# Shaping a Nanobody Against a Bacterial Zinc Ribbon Protein

The target is a putative zinc ribbon domain-containing protein from bacteria, possibly a single domain of it.

Target sequence: MTTYKSCQSCGMPLAKDELGGGTEKDGSKSTKYCSHCYMNGEFTLPHITVDEMKERVKEKIVEFGMPKFIARMFTRNIPKLERWHSRK

Starting nanobody: DVQLVESGGGLVQAGGSLRLSCAASGFTSSDELLYWGRQAPGKGREWVSGISVSTGSTYYADSVKGRFTISRDNAKNTLYLQMNNLKPEDTALYYCARGGPGMEALVYWGQGTQVTVSS

The two are predicted to dock like this:
């Protein structure tokens, strides 16, 4: 069983997820995805593209007070997360 | 568990210098940016300076370019901010932070160290 430190959809550290991870269809905790991204065995936004996820995260970082070029740097590696590998 | 502890703040006269330190421990990820932010009374958070862990590239807000220098000591896992030619408008609580890919960028920062610059 592979255990990830961060959500393989959005990058949220799983230790910081208030629910301890998303849920599989049988109710068990995901070791790969956070509760914001993954519930009941499915992604909460199943049709979102990797580019849309990058923009969503970038907006949150800018709302936090960082410049756009810094937000771009923090989001450049989102496509390398496992959720997005099969959608290259 | 990630912990970030800032030190080196204090009271200094305008034109003076201070060196801030940030001891970092715990969880880390590749491709992270280490950075300093600050917040003055009555103002929002302002990003100050960052350094890329993977490339060593440094970045500065326009308001501090030429006066502040960010650096790190990989062996001690310590981030530094050398602040020269300090001005009263640099007065703020200074935070170090450790960001990573995606939402990790927003979740690890310290309690801060106060820098007060008198005229």
């Amino acid at each position: 069983m592979t255990t990830y430190k961060s959500c393989q959809s959005c990058g949220m550290p799983l230790a910081k997820d208030e629910l301890g991870g998303g849920t599989e269809k049988d109710g068990s905790k995901s070791t790969k995805y956070c509760s914001h991204c993954y519930m009941n065995g499915e992604f909460t936004l199943p049709h979102i593209t990797v580019d849309e996820m990058k923009e969503r995260v970038k907006e949150k970082i800018v709302e936090f007070g960082m410049p756009k070029f810094i937000a771009r740097m923090f989001t450049r590696n989102i496509p390398k997360l496992e959720r997005w590998h099969s959608r290259k | 568990d990630v912990q970030l502890v800032e030190s080196g703040g204090g009271l200094v006269q305008a034109g003076g210098s201070l060196r801030l330190s940030c001891a970092a421990s715990g969880f880390t990820s590749s491709d992270e940016l280490l950075y300093w932010g600050r917040q003055a009374p009555g103002k929002g958070r302002e990003w100050v300076s960052g350094i890329s862990v993977s490339t060593g590239s440094t970045y500065y807000a326009d308001s501090v370019k030429g006066r502040f220098t960010i650096s790190r000591d990989n062996a001690k896992n310590t981030l530094y901010l050398q602040m020269n030619n300090l001005k009263p408008e640099d007065t703020a609580l200074y935070y170090c932070a450790r960001g990573g890919p995606g939402m990790e960028a927003l979740v690890y920062w310290g309690q801060g160290t106060q820098v007060t610059v008198s005229s």

The site combines a mostly looped stretch of the target, Ser6 to Lys16, with a largely helical region, Val57 to Ile78. The nanobody meets it through its binding loops, especially CDR3, and several framework residues. Numbering is sequential along each chain and follows no antibody scheme.

All structures and binding effects here come from computation, not measurement. Each trial alters the baseline, the best design so far, and its changes are carried forward only if predicted binding improves. Changed residues belong to the binder, and the partners they touch belong to the target.

## Trial 1: Positions 27 and 103

The first variant has glutamate in place of Phe27 and glutamine in place of Met103. Phe27, in CDR1, has no lasting partner. Met103, in CDR3, lies against Cys10, Met12, Val57 and Lys60 and shares a backbone hydrogen bond with Cys10.

This binder is predicted to bind more weakly than the baseline. No reliable pose emerges. Glutamine may be too polar for this mostly hydrophobic patch, although either change could be responsible.

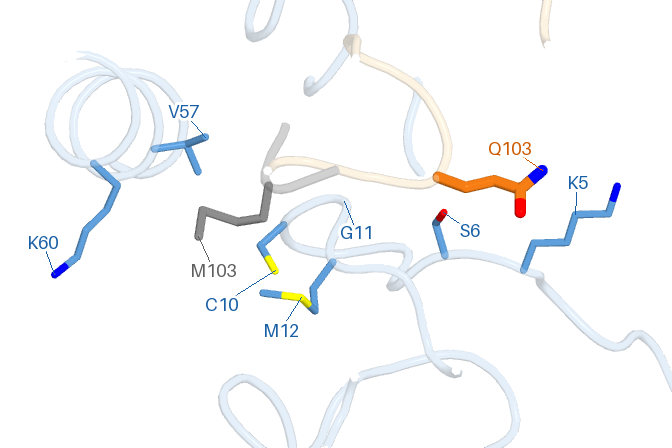
Glutamine (orange) in place of Met103 (gray), laid onto the earlier pose, with target residues including Cys10, Met12 and Val57 in blue. Each close-up shows one of several predicted models, with close polar atoms joined by dashes; the text counts only contacts that most of the models share.

## Trial 2: Position 99

Methionine goes in place of Gly99, a CDR3 residue that grazes Phe74. Given this change, the binder is predicted to bind worse. Its placement becomes uncertain, perhaps because the loop needs glycine's small size or flexibility.

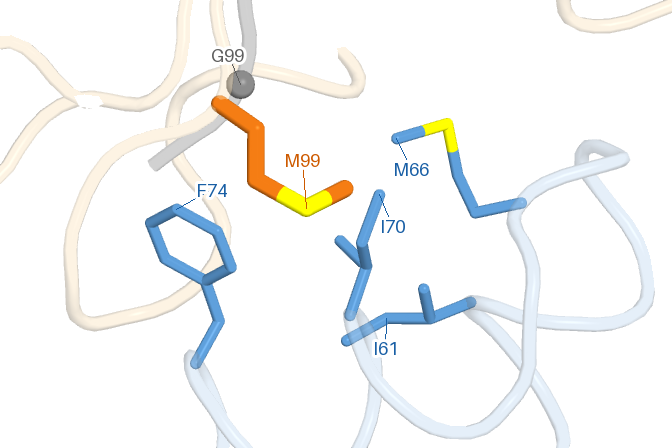
Methionine in place of Gly99, near target Ile70 and Phe74.

## Trial 3: Position 106

Phenylalanine stands in place of Leu106, which rests on Lys60, Ile61 and Phe64 from CDR3. Versus the baseline, this variant is expected to be the weaker binder. It cannot be positioned reliably; a rigid ring may fit this helical surface less well than leucine.

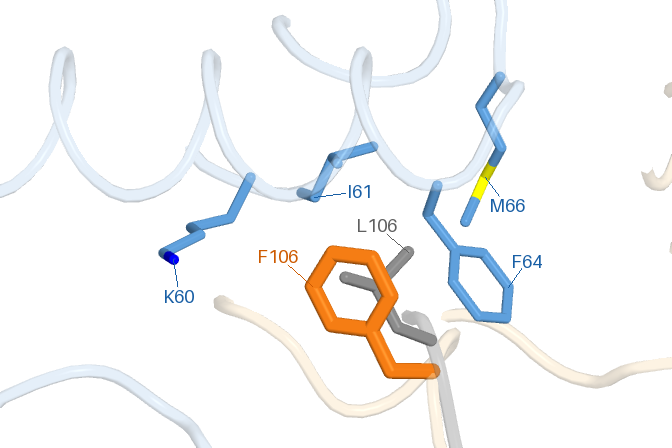
Phenylalanine in place of Leu106, near target Lys60, Ile61 and Phe64.

## Trial 4: Position 59

CDR2 receives arginine in place of Tyr59, which touches Phe69 and Met73. Predicted engagement with the target fades. No clear binding arrangement results, and a charged side chain plausibly suits these nonpolar partners poorly.

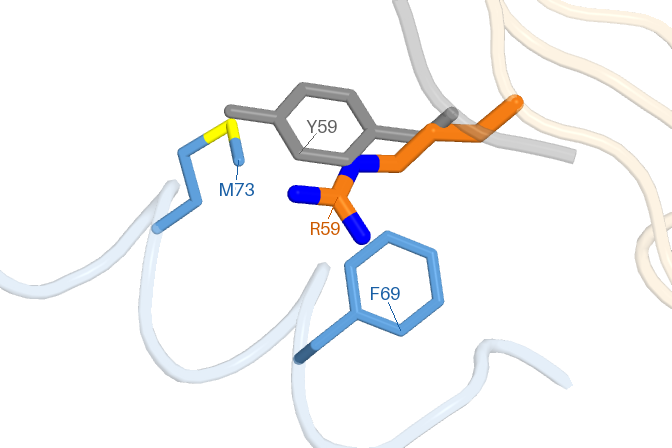
Arginine in place of Tyr59, near target Phe69 and Met73.

## Trial 5: Position 103

This trial puts tyrosine in place of Met103, against Cys10, Met12, Val57 and Lys60. The variant is predicted to bind about as strongly as the baseline, so methionine stays. Tyrosine keeps the same partners and backbone bond, suggesting that the patch accepts another large, mostly nonpolar side chain.

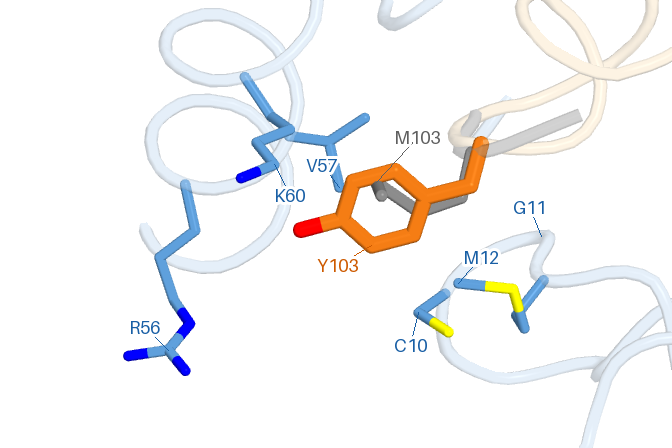
Tyrosine in place of Met103, near target Cys10, Met12 and Val57.

## Trial 6: Positions 101 and 102

CDR3 takes leucine in place of Pro101 and glutamine in place of Gly102. The proline brushes Gly11, Phe74 and Asn77, while the glycine shares a backbone hydrogen bond with Phe74.

With both changes, the binder is expected to bind worse. The pose is unresolved. Losing glycine may strain the loop, but the two effects cannot be separated.

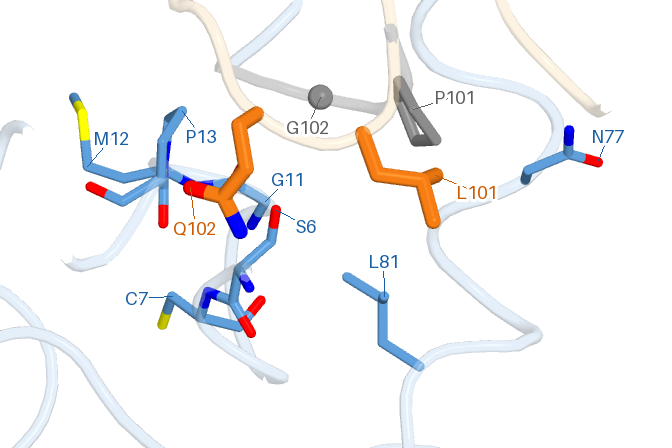
Leucine and glutamine in place of Pro101 and Gly102, laid onto the earlier pose near target Gly11 and Asn77.

## Trial 7: Position 27

Methionine goes in place of Phe27, which makes no persistent target contact. The variant is predicted to be about as good a binder as the baseline, and phenylalanine stays. Methionine finds no regular partner either, which may explain the indifference.

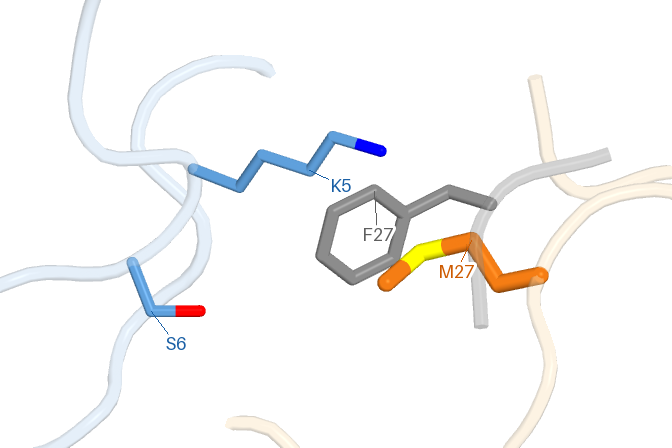
Methionine in place of Phe27, with target Lys5 and Ser6.

## Trial 8: Position 103

Here glycine stands in place of Met103, the neighbor of Cys10, Met12, Val57 and Lys60. Computed engagement weakens, and no dependable pose remains. Taken with the tyrosine result, this suggests that the position needs nonpolar bulk to cover its patch.

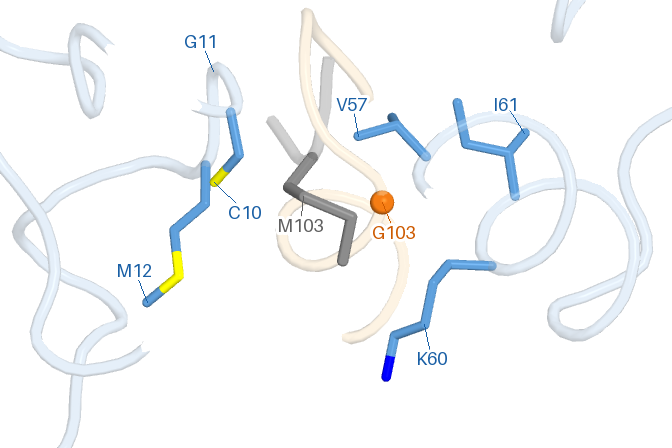
Glycine in place of Met103, near target Met12, Val57 and Lys60.

## Trial 9: Position 59

This variant has tryptophan in place of Tyr59, which lies on Phe69 and Met73. Its computed binding roughly matches the baseline's, so tyrosine stays. Tryptophan touches Phe69 and Ile70, while the binder's Trp47 trades those partners for Phe64. The gains and losses may cancel.

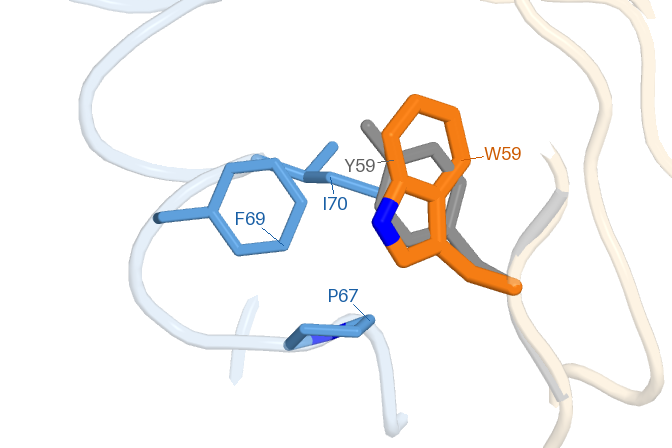
Tryptophan in place of Tyr59 near target Phe69 and Ile70, with the old binder laid onto the new pose.

## Trial 10: Position 101

Glutamate goes in place of Pro101, which only skims Gly11, Phe74 and Asn77. Given this change, the binder is predicted to bind far better, and it becomes the baseline.

Glu101 rests against Thr75 and Asn77 and hydrogen-bonds to the backbone of Arg76, Asn77 and Ile78. A carboxylate readily accepts hydrogen bonds from exposed backbone NH groups in a helical turn, which probably explains the gain. The binder's Glu32 also picks up contact with Phe74 and a salt bridge to Arg76.

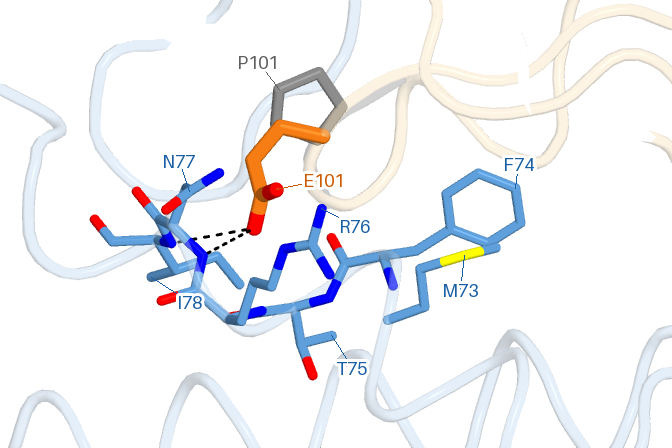
Glutamate in place of Pro101, near target Thr75 through Ile78.

## Trial 11: Position 32

CDR1 receives isoleucine in place of Glu32, which touches Phe74 and pairs with Arg76. Versus the baseline, this variant is expected to be the stronger binder, and it is carried forward. Ile32 gives up the salt bridge and lies against Met73 and Phe74. Covering this hydrophobic surface appears to be worth more than the charge pair.

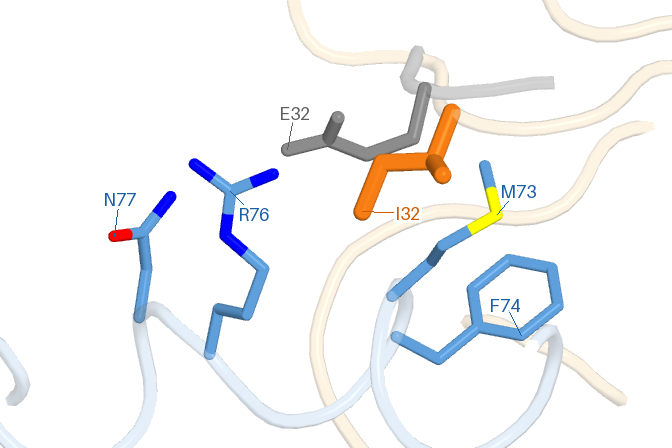
Isoleucine in place of Glu32, near target Met73, Phe74 and Arg76.

## Trial 12: Positions 59 and 106

Phenylalanine stands in place of both Tyr59, now touching Phe69 and Ile70, and Leu106, touching Lys60, Ile61 and Phe64. Predicted engagement fades sharply.

Phe59 shifts to Met73, while Phe106 keeps leucine's partners. These contacts hardly explain so large a loss. Trial 3 casts suspicion on Phe106, but Phe59 may contribute.

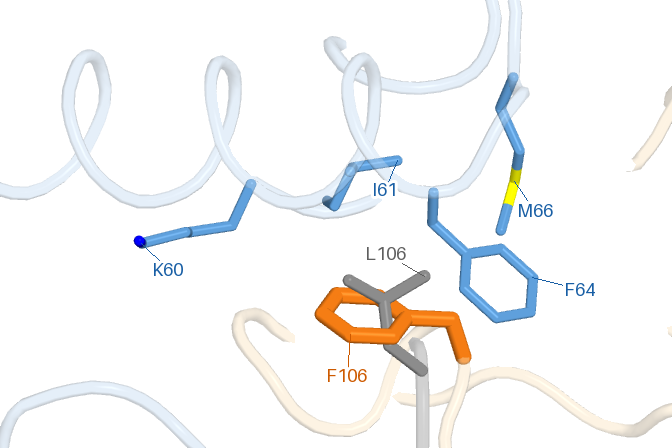
Phenylalanine in place of Leu106, beside target Lys60, Ile61 and Phe64.

## Trial 13: Position 101

This trial puts phenylalanine in place of Glu101, which bonds to the backbone from Arg76 to Ile78. The binder is predicted to bind more weakly than the baseline. Phe101 merely grazes Gly11 and Phe74, and the loss of glutamate's hydrogen bonds is the likely cause.

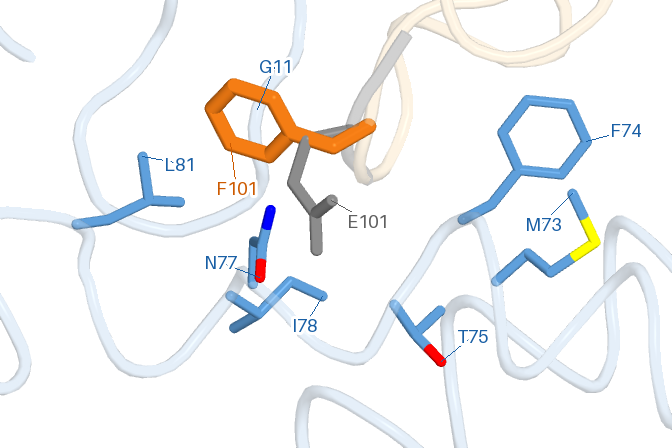
Phenylalanine in place of Glu101, near target Gly11, Phe74 and Asn77.

## Trial 14: Positions 32 and 107

Valine goes in place of Ile32, which touches Met73 and Phe74, and tryptophan in place of Val107, a CDR3 residue against Met12, Pro13 and Lys16. So changed, the binder is predicted to bind better, and both changes are kept.

Each new residue retains its predecessor's partners. Tryptophan's broad ring may cover the proline and the lysine's hydrocarbon stem more fully, though neither change is tested alone.

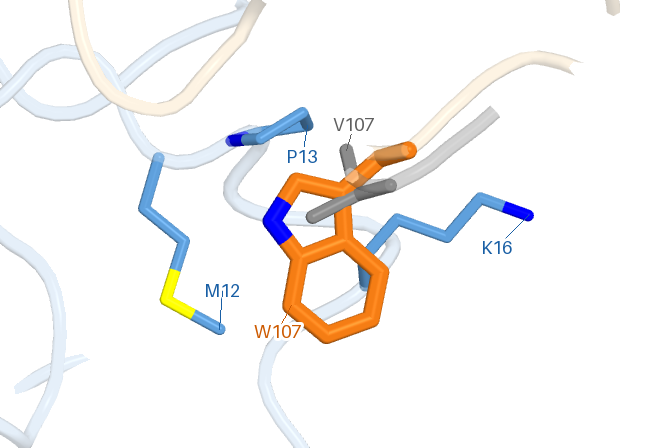
Tryptophan in place of Val107, near target Met12, Pro13 and Lys16.

## Trial 15: Positions 104 and 107

CDR3 takes histidine in place of Glu104 and tyrosine in place of Trp107. Glu104 hydrogen-bonds to Ser6, shares a backbone bond with Gly11 and touches Pro13; Trp107 covers Met12, Pro13 and Lys16. This variant is expected to be the stronger binder and becomes the baseline.

The Ser6 bond disappears while the other contacts persist. That bond therefore seems dispensable, but the contacts do not explain the gain.

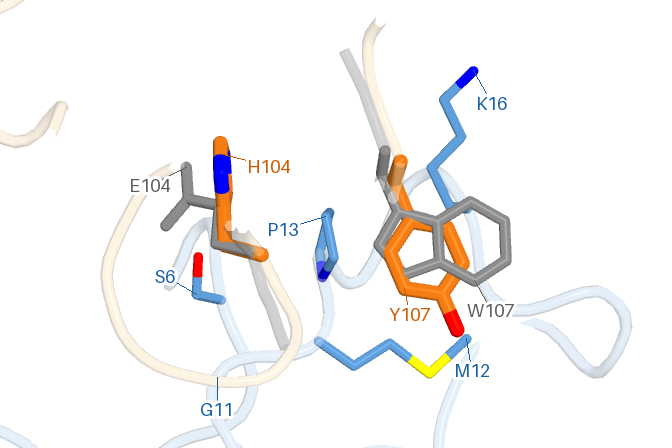
Histidine and tyrosine in place of Glu104 and Trp107, near target Ser6, Pro13 and Lys16.

## Trial 16: Positions 33 and 52

Tyrosine stands in place of Leu33, which meets Ile70 and Phe74 from CDR1, and threonine in place of Ser52, which brushes Met73 from CDR2. Computed engagement drops steeply.

Both new residues press on Met73, while the binder's Trp47, Tyr59 and Glu101 lose contact with Phe69, Met73 and Thr75, respectively. Added bulk at either position may crowd the helix and displace neighboring side chains.

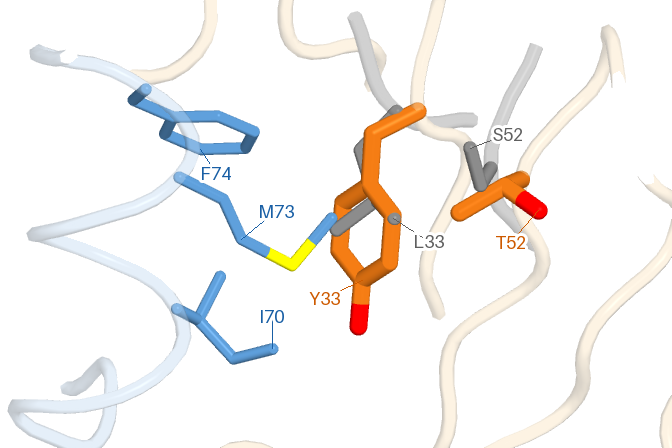
Tyrosine and threonine in place of Leu33 and Ser52, near target Ile70, Met73 and Phe74.

## Trial 17: Position 101

This variant has glycine in place of Glu101, which engages Thr75 through Ile78. It is expected to bind more weakly than the baseline. Gly101 makes only glancing contact with Gly11 and Phe74. Since proline and phenylalanine also trail glutamate, hydrogen bonding probably matters more here than size.

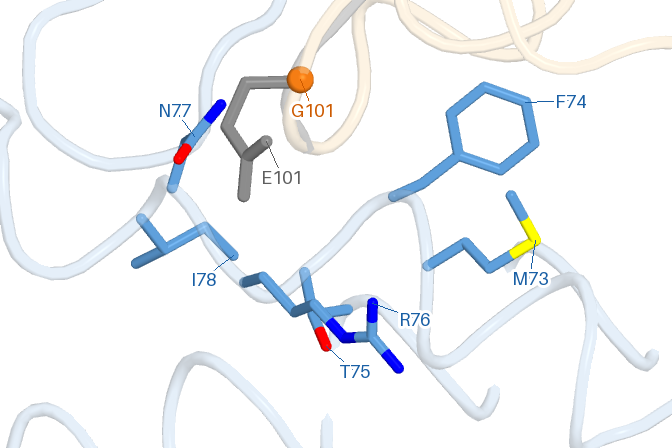
Glycine in place of Glu101, near target Arg76, Asn77 and Ile78.

## Trial 18: Positions 103 and 104

Tyrosine goes in place of Met103, against Cys10, Met12, Val57 and Lys60, and aspartate in place of His104, against Gly11 and Pro13. Given these changes, the binder is predicted to bind about the same, so the baseline stands.

Both positions keep their partners and backbone bonds. Position 104 may be tolerant because its bond to Gly11 needs no particular side chain.

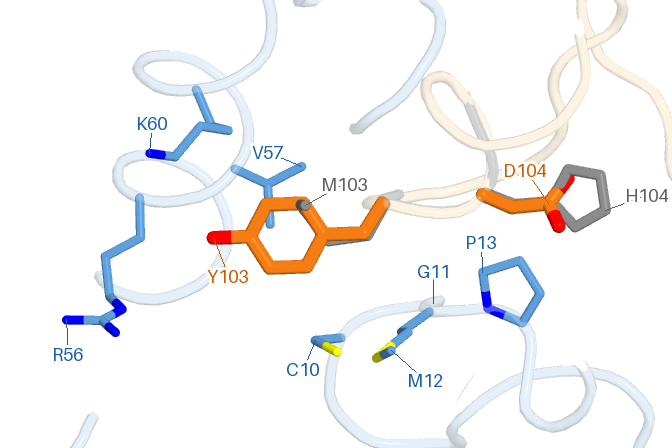
Tyrosine and aspartate in place of Met103 and His104, near target Cys10, Gly11 and Pro13.

## The resulting design

The best design comes from trial 15 and is predicted to bind far better than the start. It carries Val32, Glu101, His104 and Tyr107.

Final sequence: DVQLVESGGGLVQAGGSLRLSCAASGFTSSDVLLYWGRQAPGKGREWVSGISVSTGSTYYADSVKGRFTISRDNAKNTLYLQMNNLKPEDTALYYCARGGEGMHALYYWGQGTQVTVSS

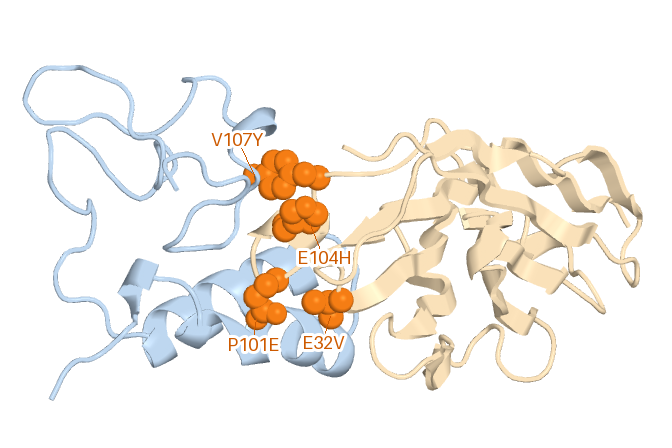
The final complex, with the target pale blue, the binder pale orange and side chains that differ from the start as orange spheres.

## What this target wants from a binder

The predictions favor a polar anchor amid close hydrophobic packing. The clearest preference is glutamate at binder position 101, bonded to the target backbone from Arg76 to Ile78. Binder positions 102 to 104 add backbone bonds to target Phe74, Cys10 and Gly11.

Around this anchor, the favored binder has methionine or tyrosine at 103, leucine at 106, a branched hydrophobic residue at 32, and tyrosine or tryptophan at 59. An aromatic residue at 107 also looks useful, though the evidence comes from paired changes. Framework residues Arg45, Trp47 and Trp109 cover the target between Phe64 and Ile70 but remain untested.

The predictions disfavor losing Glu101, stripping the side chain from 103, and introducing methionine at 99, arginine at 59 or phenylalanine at 106. They also disfavor enlarging 33 and 52 together, combining Glu27 with Gln103, and combining Leu101 with Gln102.